# Interface edits in an antibody Fv against a phage tail assembly protein

The starting design is an antibody Fv that sits against a largely helical surface of a phage tail assembly protein from Alteromonadales. All structures and outcomes here are computed predictions, not laboratory measurements.

Target sequence: MTEIIKLTFPVTVDGHEYAELNMRRPKVRDRLMVDKADISESESEIRYFSHLCEVSPDIIEELDWSDFVKLREALQAFLVSRPSV

Starting design: VH: QVQLQQSGPGLVKPSQTLSLTCGISGDSVSSSNSAWNWLRQSPSRGLEWLGRTYVNHPELNDYAVSMKSRITINPDTSRNQFSLQLNSVTPEDTAVYYCARDYIEDIDTLVPYIDVWGRGTLVTVSS VL: QSVLTQPPSASGTPGQRVTISCSGSSSIIGAGIVNWYQQVPGKPPKLLIYYNDRRPSGVSDRFSGSKSGTSASLAISGLQSEDEADYYCEALNLIRFLSVFGGGTKLTVL

Modelled complex:
């Protein structure tokens, strides 16, 4: 299952314009892909979104902040999205 | 009902290793719906998470950045317990130490939350 | 590494609604899952709220949690004298679930 994230501010990197990103549902192994010890929290987040969206980290780094927040919201929804009673 | 019973010495000298053990009743240390934590609390530093171990996913074990060079958390399935070792202690390590269970509602995501705490053990580091 | 900030104290009278804040960086609160704990003096912490806004079984519906941006809040409605305790927020990183705690808020019921 994937979540489509439409970008309010499209990103162009290496001549390719991205107007949306597709985030797939994370698995345990996706978490293992992130280096635990040697990088900042921000760098870990960029690499994780790059992995889940299957794009270069440069795309994630170039996002407008409002679009980056959409990635966080999508990830949280995958992890803890159950209706309260 | 899950209960946690802590044991270990209350006084440790500087530069030595702090060692504590947490016994588990009402659950298995190797349950896929559980992970196991150590935390500590002092008046000056408040509550601090020290680390977490998953028996079924040891590659996901993790520790607080400030502690990772000194800390080991080991499960013991034969005794249904898990232990803390904190090397090279200083008086700043004086605190009440807690073991705690994470419950994991969804084993596909492994998102934890602490739902059971031990009573705590005061450990004083002093010469 | 970043800091979660809570007010050191809060107060209210019986029947009032009190809100305790927990703020941090976007990498801690915005990218994290917030839990809340109550600690009565001399006892270990007890879970009040997990996954931002969920209550475990046995916790009164007078307690509620919310998260927005870089801030999270615990609200206590219908304040009672037994609510006098220390309250801690915890944030889990969404990637490795590294945990950090706020400094705690001492709630006094007047």
């Amino acid at each position: 299952m994937t979540e489509i994230i439409k970008l309010t501010f499209p990103v162009t990197v290496d001549g390719h314009e991205y107007a949306e990103l597709n985030m797939r549902r994370p698995k345990v192994r996706d978490r293992l892909m992130v280096d635990k010890a040697d990088i900042s929290e921000s760098e870990s987040e960029i690499r994780y979104f790059s992995h889940l969206c299957e794009v270069s980290p440069d795309i994630i780094e170039e996002l407008d902040w409002s679009d980056f927040v959409k990635l966080r919201e999508a990830l949280q929804a995958f992890l803890v999205s159950r209706p309260s009673v | 009902q899950v209960q946690l019973q802590q044991s270990g010495p209350g006084l440790v000298k500087p530069s030595q290793t702090l060692s504590l053990t947490c016994g588990i009743s009402g659950d298995s240390v190797s349950s896929s719906n559980s992970a196991w934590n150590w935390l500590r609390q002092s008046p000056s530093r408040g509550l601090e998470w020290l680390g977490r171990t998953y028996v079924n996913h040891p590659e996901l074990n993790d520790y607080a950045v400030s502690m990772k060079s000194r800390i080991t958390i080991n499960p013991d399935t034969s005794r249904n317990q898990f232990s803390l070792q904190l090397n090279s202690v200083t008086p700043e390590d004086t605190a009440v130490y807690y073991c705690a269970r994470d419950y994991i509602e969804d084993i596909d995501t492994l998102v934890p939350y602490i739902d059971v705490w031990g009573r705590g053990t005061l450990v004083t580091v002093s010469s | 590494q970043s800091v979660l900030t809570q007010p050191p104290s809060a107060s209210g009278t019986p029947g009032q609604r009190v809100t305790i804040s927990c703020s941090g960086s976007s990498s801690i609160i915005g990218a994290g899952i917030v839990n809340w704990y109550q600690q009565v003096p001399g006892k270990p912490p007890k879970l009040l709220i997990y996954y931002n806004d969920r209550r475990p079984s046995g916790v009164s519906d007078r307690f509620s949690g919310s998260k927005s941006g870089t801030s999270a809040s615990l609200a206590i409605s219908g304040l009672q004298s037994e609510d006098e305790a220390d309250y801690y927020c915890e944030a889990l990183n969404l990637i490795r679930f590294l945990s950090v705690f706020g400094g705690g808020t001492k709630l006094t019921v007047l």

Binder residues are marked HC (heavy chain) or LC (light chain), and unmarked residues belong to the target. Numbering is sequential along each chain.

In CDR-L3, LC Leu94 lies against Leu75, Gln76 and Leu79, LC Ile95 against Val34, Ser44, Glu45 and Tyr48, and LC Phe97 against Arg31. The other light-chain loops reach Arg72, Gln76 and Val80. HC Leu60 in CDR-H2 covers Val28, Arg31 and Leu32, while CDR-H3 touches Val28 and Leu79 and forms salt bridges with Arg25 and Arg82.

Each mutant is built on and compared with the incumbent, the best design so far.

## HC Tyr54→Trp and LC Arg54→Gln

For the mutant with HC Tyr54→Trp and LC Arg54→Gln, predicted affinity holds steady. HC Tyr54 in CDR-H2 only grazes Arg31, and LC Arg54 in CDR-L2 hydrogen-bonds to the Val80 backbone. Neither replacement keeps a stable contact, but a new salt bridge between LC Arg96 and Asp35 may compensate. The starting design remains the incumbent.

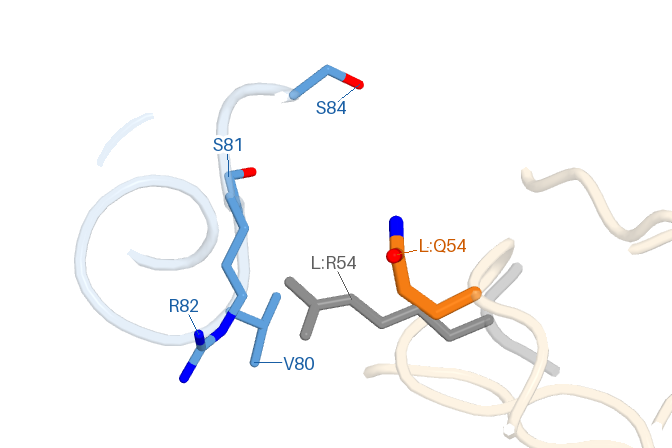
LC Arg54→Gln, with the old side chain in gray, the new one in orange, and target Val80, Ser81, Arg82 and Ser84 in blue. These views use one predicted model apiece and draw its polar contacts as dashes; the text counts only contacts that most of the models share.

## HC Asp106→Asn

The predicted verdict on HC Asp106→Asn is an improved binder. This CDR-H3 aspartate forms a salt bridge with Arg25, whereas the neutral asparagine only brushes Arg25 and Ser81. HC Thr109 gains a hydrogen bond to the Leu79 backbone and LC Ser26 gains one to Arg72, although some light-chain contacts lapse. Giving up the salt bridge may let the loop settle better against Leu79. The edit is carried forward.

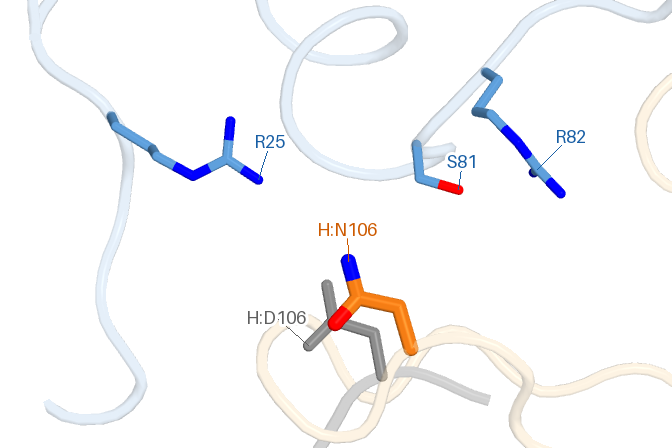
HC Asp106→Asn with target Arg25, Ser81 and Arg82.

## LC Gly32→Ser and LC Ile95→Phe

If LC Gly32→Ser and LC Ile95→Phe are made, binding is expected to be compromised. LC position 32 in CDR-L1 skims Gln76 either way. The phenylalanine keeps Glu45 and Tyr48 but trades Val34 and Ser44 for Phe49 and Leu75, and neighboring LC Arg96 loses its hydrogen bonds to Ser44 and the Ile39 backbone. The larger ring may displace CDR-L3, though the effects of the edits cannot be separated. Neither is kept.

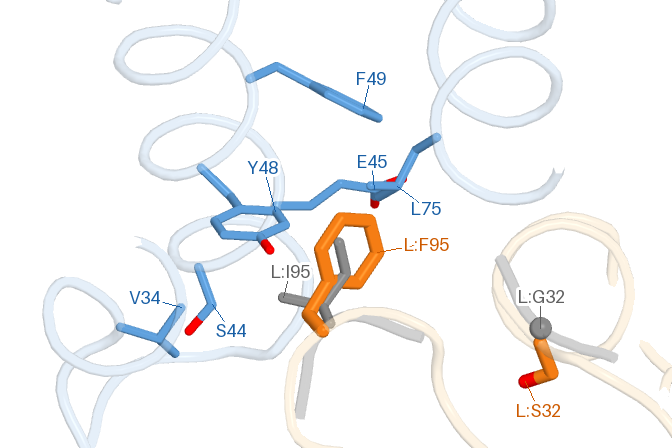
LC Ile95→Phe and LC Gly32→Ser with target Val34, Ser44, Glu45, Tyr48, Phe49 and Leu75.

## LC Leu98→Ile

The computed outcome of LC Leu98→Ile is a complex of about the same stability. This CDR-L3 leucine has only marginal contact with Glu41, so little appears to be lost when isoleucine makes no lasting contact. The incumbent stands.

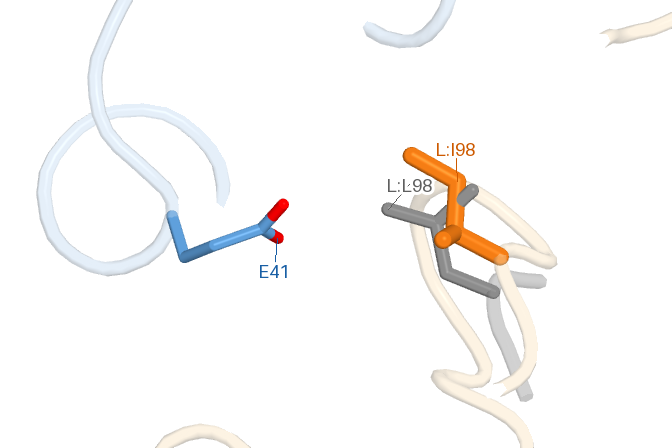
LC Leu98→Ile with target Glu41.

## LC Ser26→Arg

For the LC Ser26→Arg mutant, predicted affinity declines. The CDR-L1 serine rests on Trp65 and hydrogen-bonds to Arg72 through both backbone and side chain. Arginine loses the side-chain bond and brings a positive charge near Arg72, a plausible penalty. LC Arg96 also loses its bonds to Ile39 and Ser44. The serine stays.

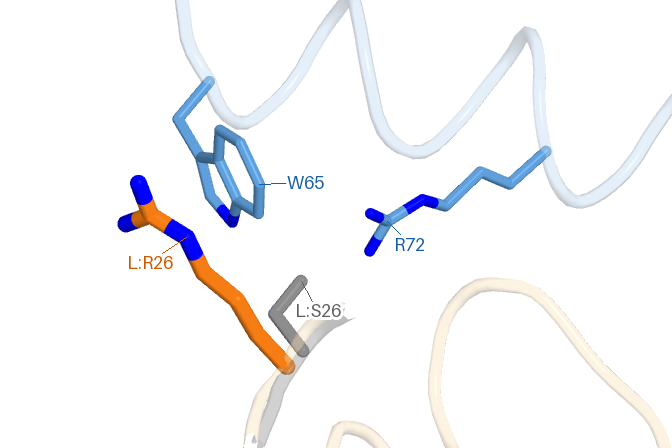
LC Ser26→Arg with target Trp65 and Arg72.

## LC Tyr51→Asn

The predicted verdict on LC Tyr51→Asn is an impaired binder. Both residues touch Val80 from CDR-L2, but a small polar amide probably covers that hydrophobic side chain less well than an aromatic ring. The bond from HC Thr109 to the Leu79 backbone also disappears. The edit is dropped.

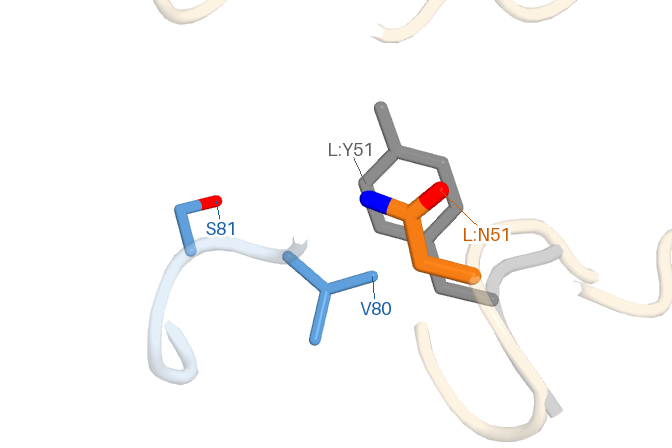
LC Tyr51→Asn with target Val80 and Ser81.

## HC Leu110→Gly

If HC Leu110→Gly is made, binding is expected to suffer. The leucine's backbone hydrogen-bonds to Arg31, whereas glycine merely grazes Leu79. HC Thr109 lets go of Leu79, and HC Ile107 and HC Asp108 pick up contacts around Val28. Glycine's flexibility may allow CDR-H3 to adopt a less favorable shape. The leucine is retained.

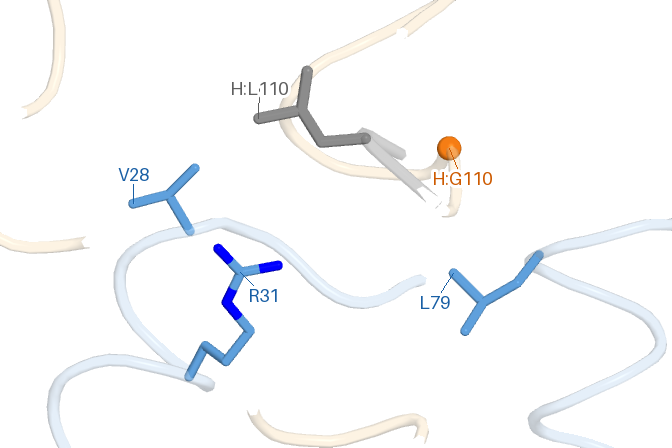
HC Leu110→Gly with target Val28, Arg31 and Leu79.

## LC Ile28→Tyr

The computed outcome of LC Ile28→Tyr is a more stable complex. This CDR-L1 isoleucine has no persistent target contact, while the longer tyrosine just reaches Glu41, and LC Ser26 loses its contact with Trp65. A ring with a polar tip may suit the surroundings of a glutamate, but so light a touch does not explain the gain. The mutant becomes the incumbent.

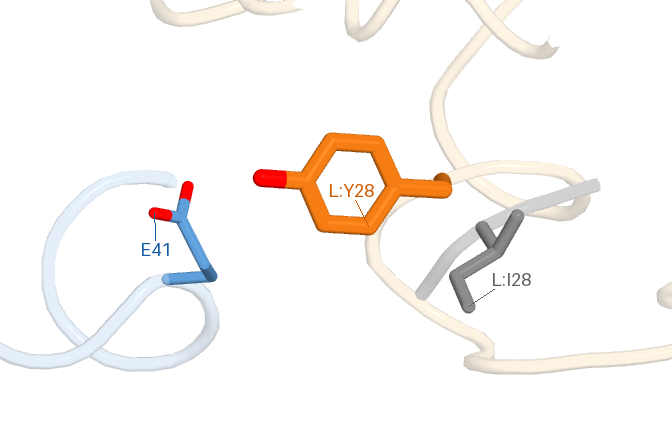
LC Ile28→Tyr with target Glu41.

## HC Asp108→Phe and HC Val111→Phe

For the mutant with HC Asp108→Phe and HC Val111→Phe, predicted affinity falls sharply. HC Phe108 lies against Val28, which the aspartate hardly reaches, and HC Phe111 adds Gln76 to the valine's contacts with Leu79 and Val80. However, the Fv shifts on the target, separating HC Leu60 from Val28 and breaking the hydrogen bonds from HC Tyr54 to Arg31 and HC Thr109 to Leu79. The added bulk in CDR-H3 seems to cost more than it brings, though neither edit can be singled out. Both are dropped.

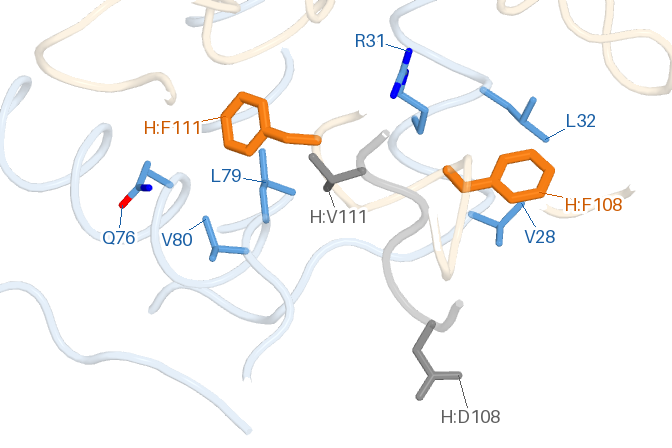
HC Val111→Phe and HC Asp108→Phe with target Val28, Arg31, Leu32, Gln76, Leu79 and Val80.

## HC Leu110→Asp

The predicted verdict on HC Leu110→Asp is a severely impaired binder. As with glycine, the backbone bond to Arg31 is lost and HC Thr109 leaves Leu79. Here HC Tyr54 also loses its bond to Arg31. Aspartate only skims Leu79 and Ser81, and a charge beside hydrophobic Leu79 may add to the cost of disturbing the loop. The incumbent is unchanged.

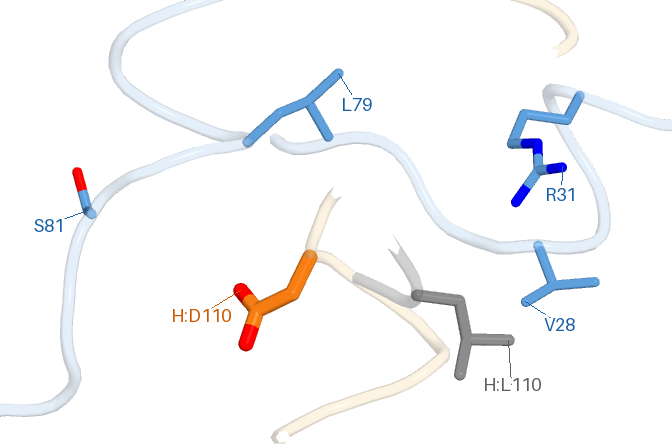
HC Leu110→Asp with target Val28, Arg31, Leu79 and Ser81.

## LC Asp53→Asn

If LC Asp53→Asn is made, binding is expected to be essentially untouched. Neither residue at this CDR-L2 position engages the target consistently, which probably explains why the charge matters little. The edit is not kept.

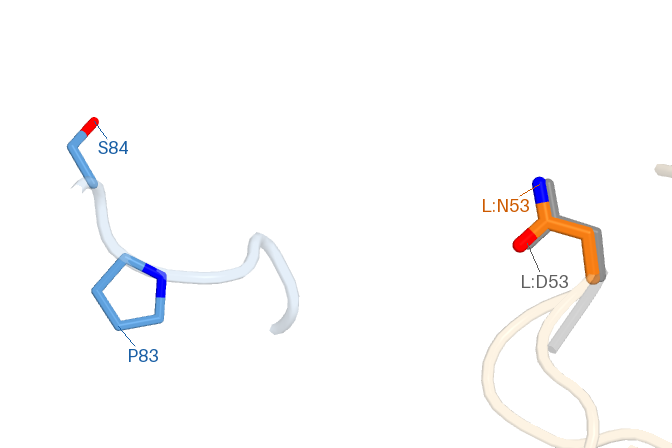
LC Asp53→Asn with target Pro83 and Ser84.

## LC Ile33→Val and LC Asn93→His

Together, LC Ile33→Val and LC Asn93→His are computed to stabilize the complex. In CDR-L1, the smaller valine keeps the contact with Gln76 and adds Val80. In CDR-L3, histidine exchanges a faint contact with Glu41 for one with Glu45. LC Ala31 now meets Glu45 and Arg72, and LC Ile95 reaches Leu75, although LC Arg96 loses a salt bridge with Glu41. Closer seating of the light chain may explain the gain, which belongs to the pair. Both edits are carried forward.

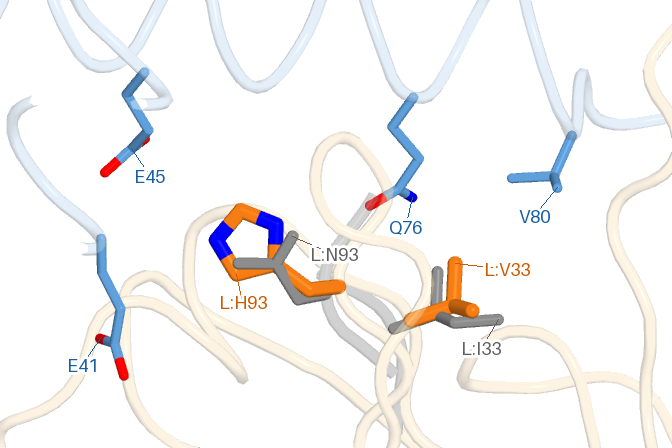
LC Ile33→Val and LC Asn93→His with target Glu41, Glu45, Gln76 and Val80.

## LC Gly32→Ser and LC Phe97→Trp

For the mutant with LC Gly32→Ser and LC Phe97→Trp, predicted affinity drops steeply. Serine brushes Gln76 as glycine does, and tryptophan still lies on Arg31. However, HC Tyr54 and HC Leu110 lose their hydrogen bonds to Arg31, and HC Thr109 moves from Leu79 to Arg25, suggesting a disturbed heavy-chain fit. Neither edit is kept.

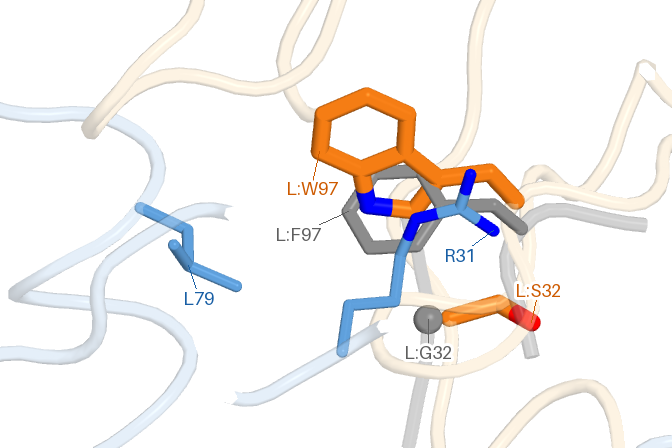
LC Phe97→Trp and LC Gly32→Ser with target Arg31 and Leu79.

## LC Phe97→Trp

The predicted verdict on LC Phe97→Trp alone is a severely impaired binder, so this edit suffices for a large loss. The ring remains on Arg31, but the Fv shifts, the same hydrogen bonds to Arg31 break, and HC Asp62 loses its salt bridge with Lys36. The larger indole probably crowds a site where both chains converge. The phenylalanine stays.

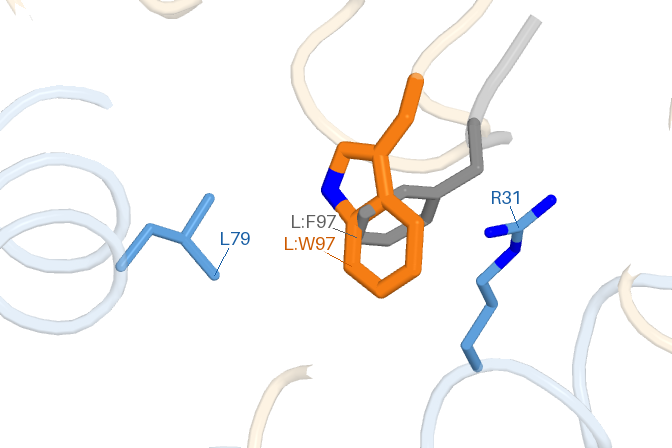
LC Phe97→Trp with target Arg31 and Leu79.

## LC Leu98→Ile on the updated incumbent

If LC Leu98→Ile is made in this background, binding is expected to stay about the same. The leucine now rests against Lys36. Isoleucine gives up that contact, and LC Arg96 loses its hydrogen bond to Ser44, apparently at little cost. The incumbent stands.

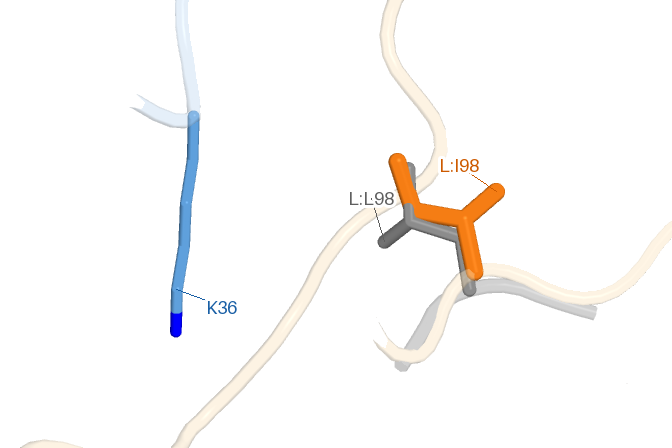
LC Leu98→Ile with target Lys36.

## The resulting design

The best design combines HC Asp106→Asn, LC Ile28→Tyr, LC Ile33→Val and LC Asn93→His. It is predicted to bind far better than the starting design, and its interface is modelled with confidence.

Final design: VH: QVQLQQSGPGLVKPSQTLSLTCGISGDSVSSSNSAWNWLRQSPSRGLEWLGRTYVNHPELNDYAVSMKSRITINPDTSRNQFSLQLNSVTPEDTAVYYCARDYIENIDTLVPYIDVWGRGTLVTVSS VL: QSVLTQPPSASGTPGQRVTISCSGSSSYIGAGVVNWYQQVPGKPPKLLIYYNDRRPSGVSDRFSGSKSGTSASLAISGLQSEDEADYYCEALHLIRFLSVFGGGTKLTVL

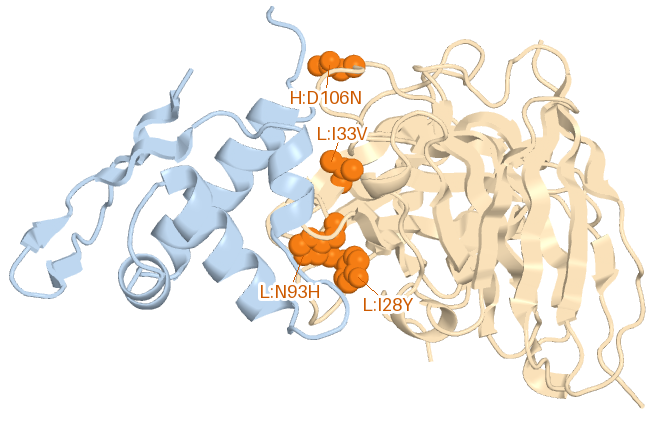
The whole final complex, with the target in pale blue, the binder in pale orange, and side chains that differ from the start as orange spheres.

## What the target wants from a binder

The predictions favor a binder that surrounds Arg31 without crowding it. LC Phe97 and HC Leu60 supply nonpolar packing, HC Asp62 a salt bridge, and HC Tyr54 and the HC Leu110 backbone hydrogen bonds. Every large predicted loss includes the bond from HC Tyr54, although replacing that residue is tolerated in the starting design, where the bond is absent.

Along Gln76, Leu79 and Val80, the predictions favor moderately sized side chains at HC Thr109, HC Val111, LC Val33 and LC Leu94, with an aromatic ring at LC Tyr51. Aliphatic LC Ile95 fits against Tyr48, Phe49 and Leu75, while LC Arg96 provides hydrogen bonds nearby. At the edges, they prefer neutral HC Asn106, aromatic LC Tyr28 and small, polar LC Ser26.

They disfavor tryptophan at LC 97, glycine or aspartate at HC 110, paired phenylalanines at HC 108 and HC 111, arginine at LC 26 and asparagine at LC 51. Phenylalanine at LC 95 is suspect but untested alone. Overall, the predictions reward preserving the fit around Arg31 and Leu79 more than adding bulk there or keeping every peripheral salt bridge.